# Reshaping a minibinder against a minor tail protein

A leucine on a loop of the target, a minor tail protein, lay against the fourth helix of an 80-residue minibinder. Around it, the target's loops offered a mixture of hydrophobic side chains, acidic residues and glycines. Every structure and binding outcome described here was predicted by computation, and none was measured.

Target sequence: MSELKPFPFTIHSVEVAYPERSSKVRLGGGWSHTQKPAGPPARTFTLTFNAMKYYLNDEGLIDAEANIETNIHALDLFYQEHEQHKHFLYEHYAYGSLVVIFDVPFKTPKLLPGGDGATQSFTIQLVEIPV

Starting binder sequence: MDEELKKKFKERFKEIYEEIKEMEKTDPNYKEKRKKLYKEMFEIFLEENKDEFGEEYEDIKNDPYFRAFLLSALIEALEQ

Predicted complex (target, then binder):
């Protein structure tokens, strides 16, 4: 049995968006008809991060293994493994364990000069994979 | 401090990444030679682009995270 990797990174806030589910059908005589789309809705999640940073190893190089949950380089590697097609698990505080993919390409945030590895705040978008 | 600088650093020094790969094959102490080379490359890059950093130059020059960020572009290329 194949196991999906969990998304382990510390999230500051989450916003949920629902897709538009209606379609308009014009009928003769001025009536309109809305058709129910097939399958469950694919929700999108916008995750905001403000506590992530880069870490260095003993050689002064970027490290992906220290403090995984707040490690930007680990997040970057997680994106590179999954890109926009490989499924992974996202634990939502209200909806539980969800199967998702990245909705947009990850863009690494700008490093803040003198910030000890801190970056600008950034967001990630995930989309739920309907069952 | 962004991916544009990282790309610029990589392009500036791409011709020596083969030399770095060769160090791994031929020199048992290549890690120390590599560290010295990386430091020199960082110092050269900063001086060549000094005007782009303005008042932040000294903060950037002494920032080990910024140095590591730029070097990551070269290290990724070496892993190709």

That leucine, target L61, touched binder A68, L71 and I75. On the same helix, Y65, F66 and F69 met target L111, while binder K35 on helix 2 rested against target E59. Each mutant was compared with the baseline, the best design up to that point.

## M1P

Variant M1P behaved as an improved binder in the prediction and became the baseline. Neither methionine nor proline at the binder's N-terminus kept a steady hold on the target. Elsewhere, binder S72 gained packing against target I62 and a hydrogen bond to its backbone, though the contacts did not reveal how proline brought this about.

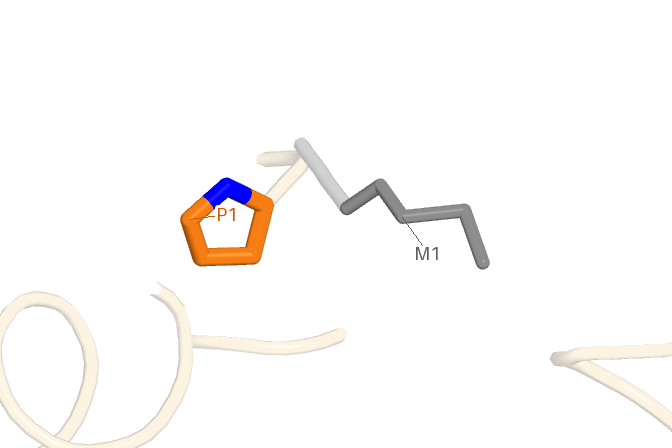
M1P, with the old binder laid onto the new pose, the old side chain gray and the new one orange; target residues, blue in close-ups, are too distant to appear here. These views use one predicted model apiece and draw its polar contacts as dashes; the text follows the consensus of the predictions, so the two can differ.

## Y65R/F69L

Predicted binding, given Y65R/F69L, dropped sharply. On helix 4, Y65 had lain against target Y54, Y55, L56, L111, D116 and G117, with a hydrogen bond to D116, while F69 had touched Y54, I62 and L111. Without these rings the binder could not be placed reliably, and either replacement might have been responsible.

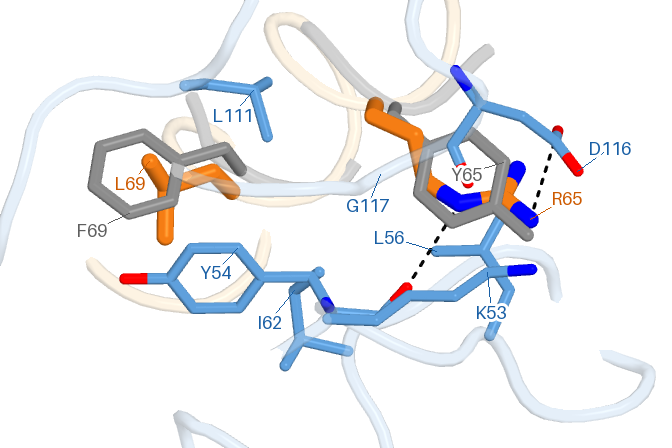
Y65R/F69L among target residues including Y54, L56, I62, L111 and D116.

## A68G/S72A

With A68G/S72A, modelled binding suffered. Binder A68 had nestled against target L56, L61 and I62, which glycine only grazed. Alanine at 72 lacked the hydroxyl that had bonded to the I62 backbone, and binder Y38 also lost contact with target L61. The two replacements' effects could not be separated.

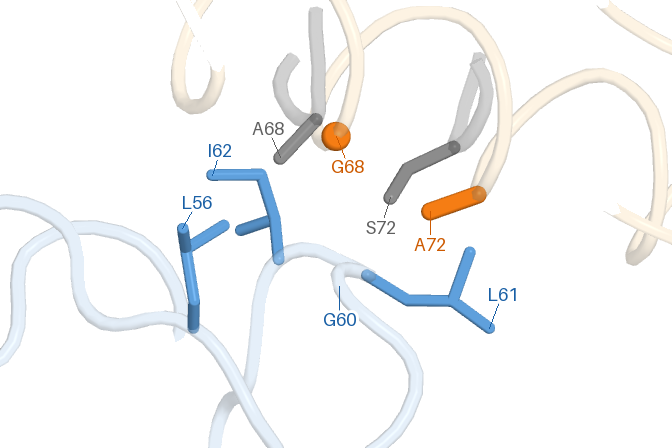
A68G/S72A beside target L56, G60, L61 and I62.

## A68R

A68R rendered the binder far less potent in the prediction. The alanine's contacts with target L56, L61 and I62 gave way to a complex with no dependable arrangement. A long, charged side chain probably could not fit where helix 4 approached this hydrophobic patch so closely.

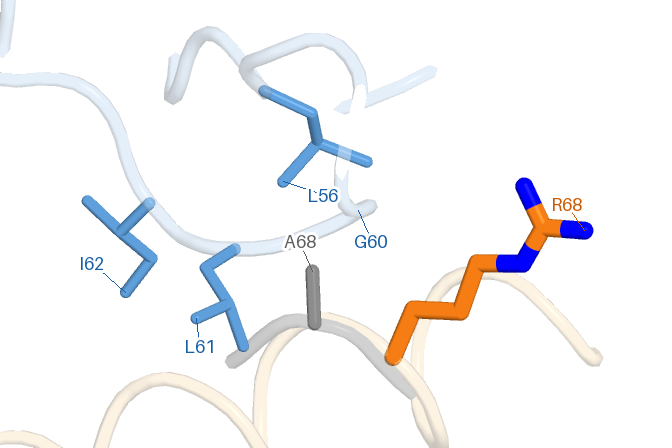
A68R with target L56, G60, L61 and I62.

## F69L

The computed outcome of F69L was an improvement, and it joined M1P in the baseline. Leucine kept the phenylalanine's target partners, Y54, I62 and L111, although binder A68 lost its packing against target L56. The smaller, branched side chain may have fitted this patch more comfortably. This result also pointed to Y65R as the likely liability in Y65R/F69L.

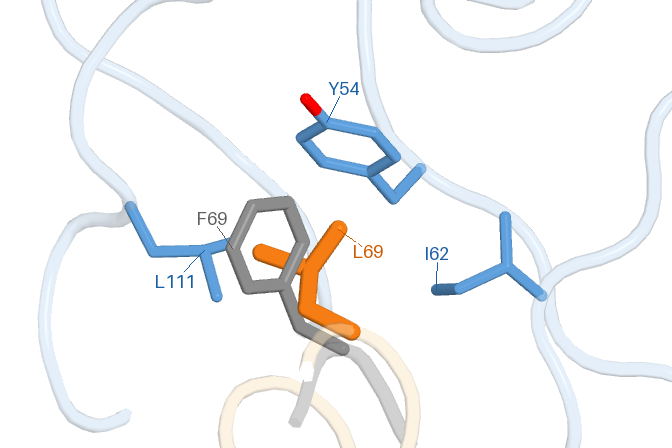
F69L beside target Y54, I62 and L111.

## R34I

In the R34I mutant, the predicted bond with the target was much weaker than in the baseline. R34 on helix 2 had formed a salt bridge with target E59, whereas the short, uncharged isoleucine found no lasting partner. Binder K35 took up a salt bridge with E59 but lost its hydrogen bond to the target D58 backbone, and binder S72 let go of target I62. The substitute charge pair apparently could not make up for these losses.

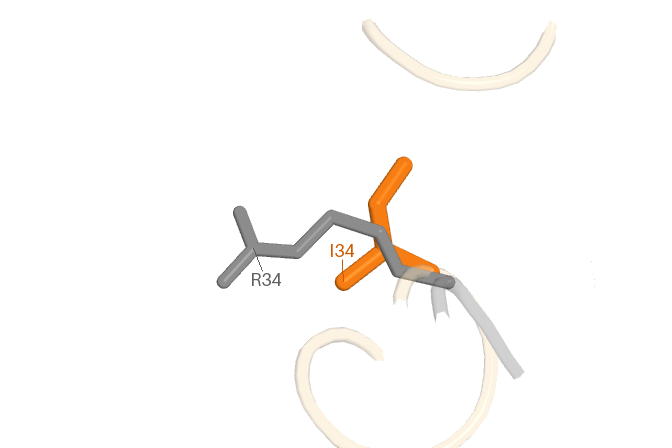
R34I, with the old binder laid onto the new pose and no target residue near enough to draw.

## S72D

Variant S72D behaved as a compromised binder in the model. Aspartate gave up the serine's hydrogen bond and packing with target I62 and merely brushed target H73. Binder L71 also left target L61, and new polar contacts from binder K35 and K39 to target E59 did not compensate. A carboxylate, unlike a hydroxyl, normally cannot donate a hydrogen bond, which may have mattered here.

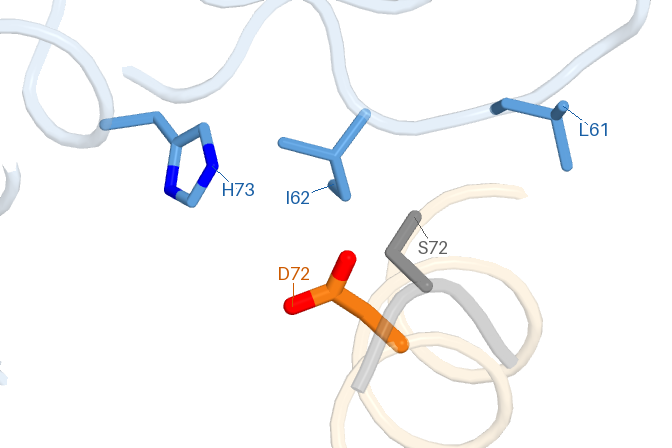
S72D with target L61, I62 and H73.

## R34V/L71F

Expected binding, given R34V/L71F, dropped. Phenylalanine at 71 still leaned on target L61, but valine at 34 forfeited the salt bridge to target E59. Binder K35 again traded its D58 hydrogen bond for that bridge, and binder D63 and S72 lost their hydrogen bonds to the target backbone. The resemblance to R34I suggested that losing arginine was costly, although L71F was not tested alone.

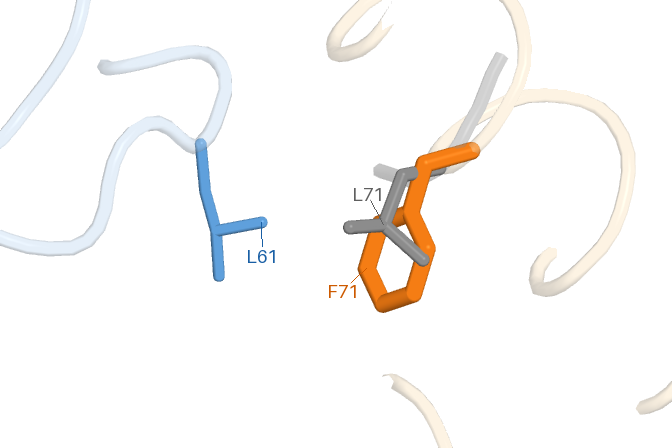
The L71F replacement beside target L61.

## A68S

With A68S, predicted binding suffered. Serine added a hydrogen bond to the backbone of target G60 and kept contact with I62, but lost the alanine's packing against L61. A new hydrogen bond need not be a net gain, since burying a hydroxyl means stripping away its water.

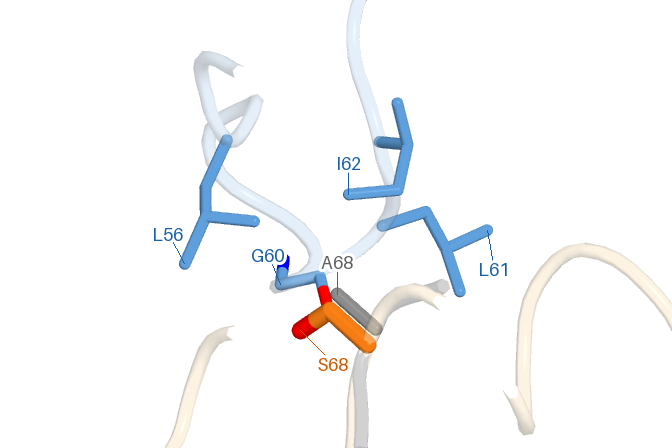
A68S with target L56, G60, L61 and I62.

## Y38W

Y38W left the binder neither appreciably more nor less potent in the prediction, and was not kept. The tyrosine on helix 2 had touched target L61, while tryptophan made no consistent contact. That interaction therefore seemed to contribute little.

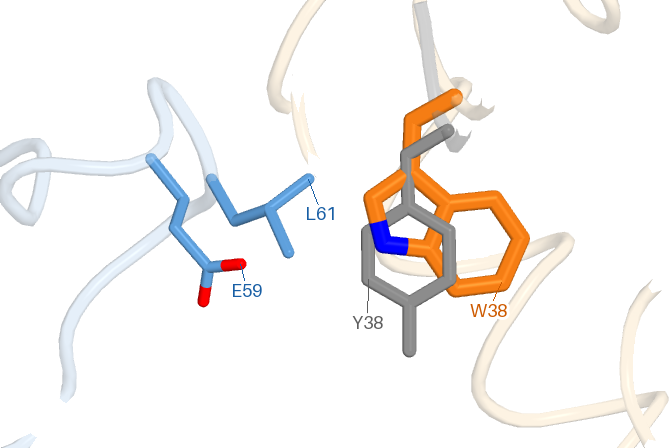
Y38W near target E59 and L61.

## K35Y

The computed outcome of K35Y was a large loss. Tyrosine lay against target E59 and L61 but lacked the lysine's hydrogen bond to the D58 backbone. Farther away, binder D63 and F66 lost their respective contacts with target G114 and P113. A flexible, positive side chain probably suited this acidic loop better than a bulky ring.

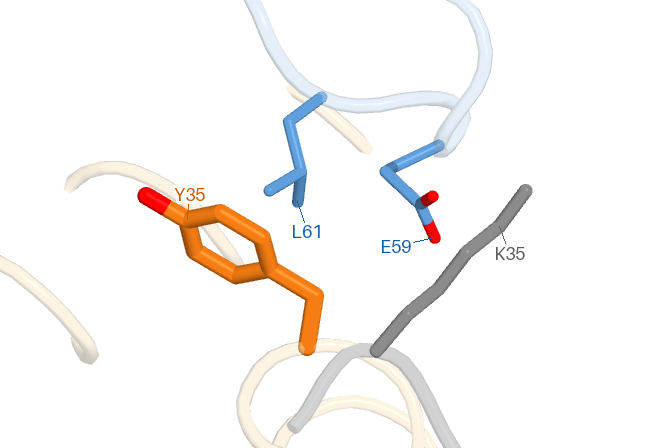
K35Y beside target E59 and L61, with the old binder laid onto the new pose.

## Y65E

In the Y65E mutant, modelled binding was far weaker than in the baseline. The tyrosine had spanned two target loops, touching Y54 and L56 on one and L111, D116 and G117 on the other. With glutamate, no trustworthy binding geometry emerged. Losing the ring and bringing a negative charge toward D116 were both plausible causes.

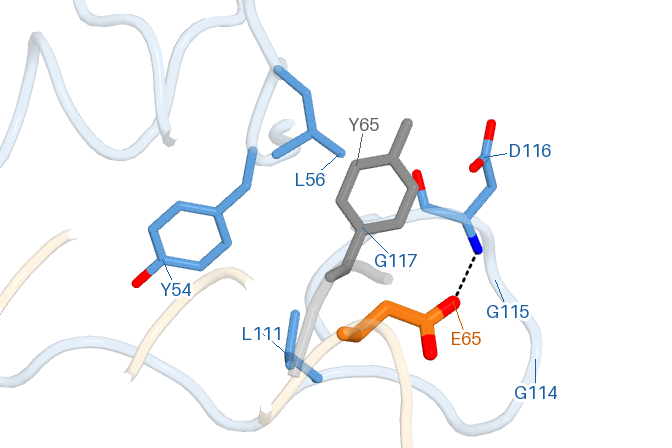
Y65E among target residues including Y54, L56, L111 and D116.

## S72E

Variant S72E behaved as a severely compromised binder in the prediction. Glutamate only skimmed target I62 and H73, and the serine's hydrogen bond disappeared. Binder K35 and L71 also lost their respective contacts with target D58 and L61. Together with S72D, this suggested that negative charge was unwelcome beside the hydrophobic I62.

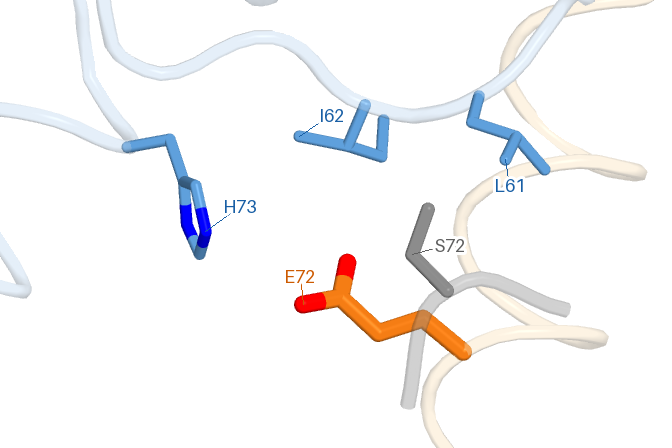
S72E with target L61, I62 and H73.

## I20L/A68G

Predicted binding, given I20L/A68G, rose, and both replacements entered the baseline. Position 20 on helix 1 had no steady target contact before or after. Glycine at 68 exchanged the alanine's packing for glancing contacts with target L56, G60, L61 and I62, while binder Y38 gained target E59 and binder Y65 gained target Y55.

Removing the methyl group may have let the helix settle differently, but leucine could also have acted through the binder's fold. The result did cast suspicion on S72A in the earlier A68G/S72A mutant, although that was built on a different baseline.

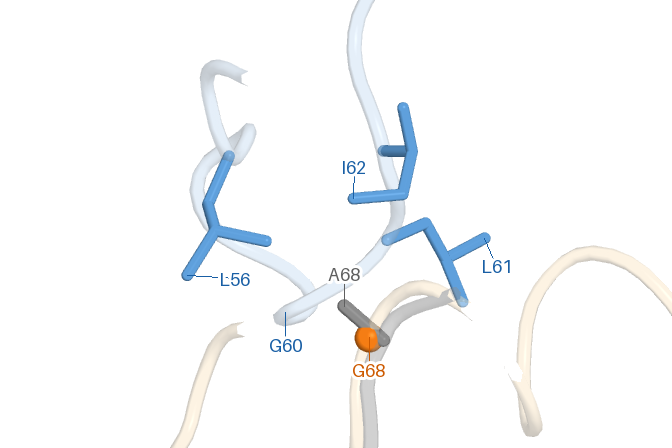
The A68G replacement beside target L56, G60, L61 and I62.

## F66N

With F66N, computed binding was essentially unaffected, and the baseline stood. The phenylalanine on helix 4 had covered target L111 and P113, whereas asparagine scarcely reached L111. Binder Y65 gained a hydrogen bond to target D116 as binder D63 lost its own to G114. The ring at 66 appeared dispensable.

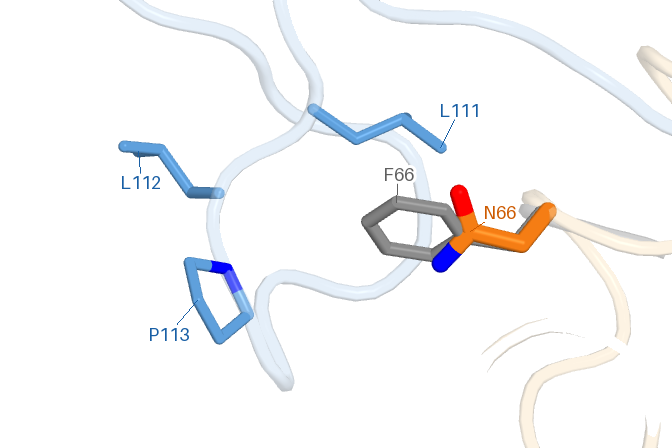
F66N near target L111, L112 and P113.

## D63Y/P64I

D63Y/P64I rendered the binder far less potent in the model. D63, in a binder loop, had hydrogen-bonded to the backbone of target G114, and P64 had lightly touched target L56. The mutant could not be positioned with confidence. Aspartate and proline often stabilize the start of a helix, so the pair may have supported helix 4 as well as the interface.

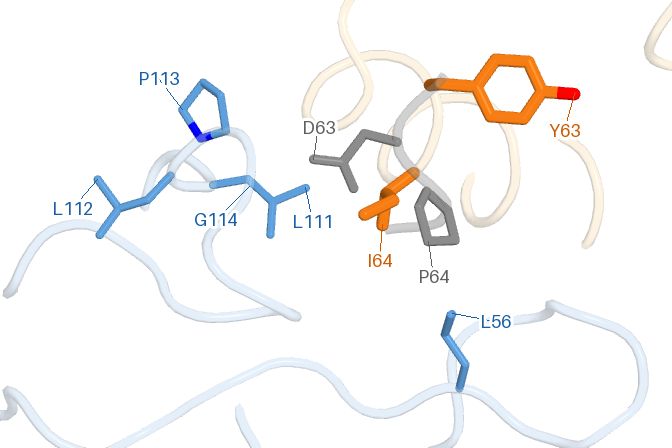
D63Y/P64I laid onto the earlier design's pose, with target L56, L111, L112, P113 and G114.

## P64L/Y65E

The predicted outcome of P64L/Y65E was a heavy loss. Leucine, like proline, only grazed target L56. Glutamate retained contact with target D116 and G117 but surrendered Y54, Y55, L56 and L111, and its charge sat close to the like charge of D116. This matched the result for Y65E alone, leaving the effect of P64L unresolved.

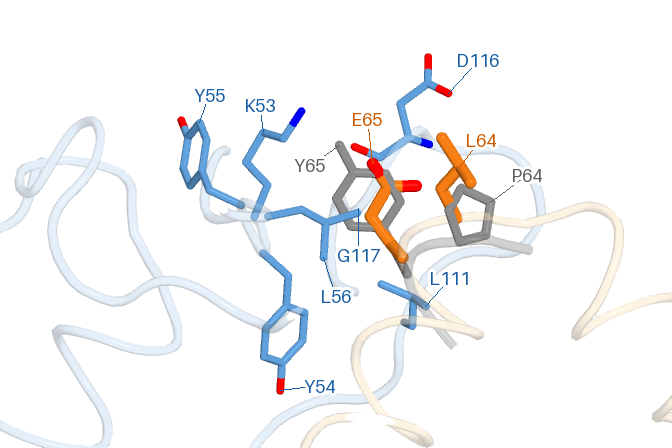
P64L/Y65E among target residues including Y54, L56, L111 and D116.

## E32K/S72T

In the E32K/S72T mutant, the modelled bond with the target was about as strong as in the baseline, and neither replacement was kept. Position 32 on helix 2 had no lasting target partner with either charge. Threonine at 72 preserved both the packing and the backbone hydrogen bond with target I62, consistent with a preference for a small, hydroxyl-bearing side chain.

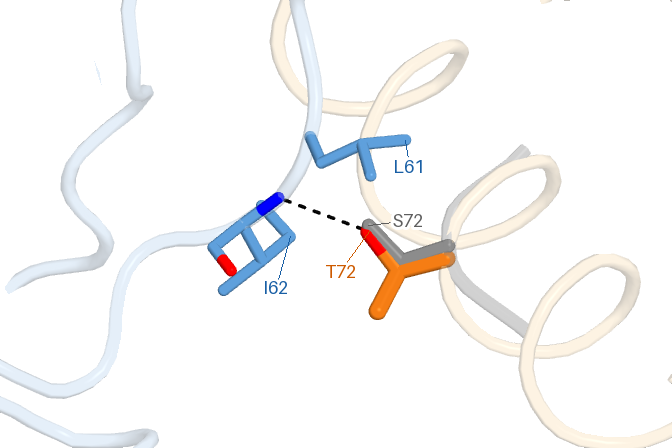
The S72T replacement beside target L61 and I62.

## Y65F

Variant Y65F behaved as a binder roughly equivalent to the baseline in the prediction, so tyrosine stayed. Phenylalanine touched the same target residues: Y54, Y55, L56, L111, D116 and G117. The aromatic ring thus seemed to do the work, with little help from the hydroxyl.

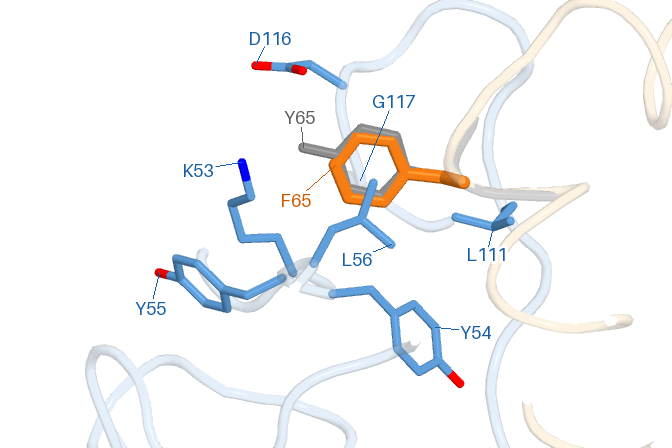
Y65F among target residues including Y54, Y55, L56, L111 and D116.

## M1P/I20L/A68G/F69L

The best design overall carried M1P/I20L/A68G/F69L. It was predicted to bind far better than the starting binder, and its interface was modelled with confidence.

Final binder sequence: PDEELKKKFKERFKEIYEELKEMEKTDPNYKEKRKKLYKEMFEIFLEENKDEFGEEYEDIKNDPYFRGLLLSALIEALEQ

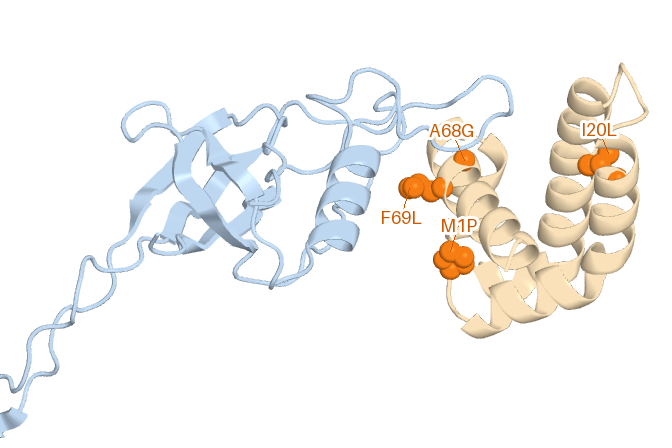
The whole final complex, with the target pale blue, the binder pale orange and the side chains that differ from the start as orange spheres.

## What this target wants from a binder

The predictions favored a helix lying closely across the target's loops, with an aromatic ring at binder position 65 spanning target Y54, L56 and L111. Tyrosine and phenylalanine both served, while every mutant with a charge there fared much worse. Leucine was preferred to phenylalanine at 69. Position 68 called for a minimal residue, alanine or glycine, rather than serine or arginine. At 72, serine or threonine supplied a hydrogen bond to the target I62 backbone, and acidic side chains were best avoided.

On helix 2, the predictions favored keeping R34 for its salt bridge with target E59 and K35 for its hydrogen bond to the target D58 backbone. They also argued against replacing binder D63 and P64 together with bulky residues. Binder L71 provided hydrophobic contact with target L61, though its contribution was never isolated, and positions 32, 38 and 66 tolerated the replacements tried.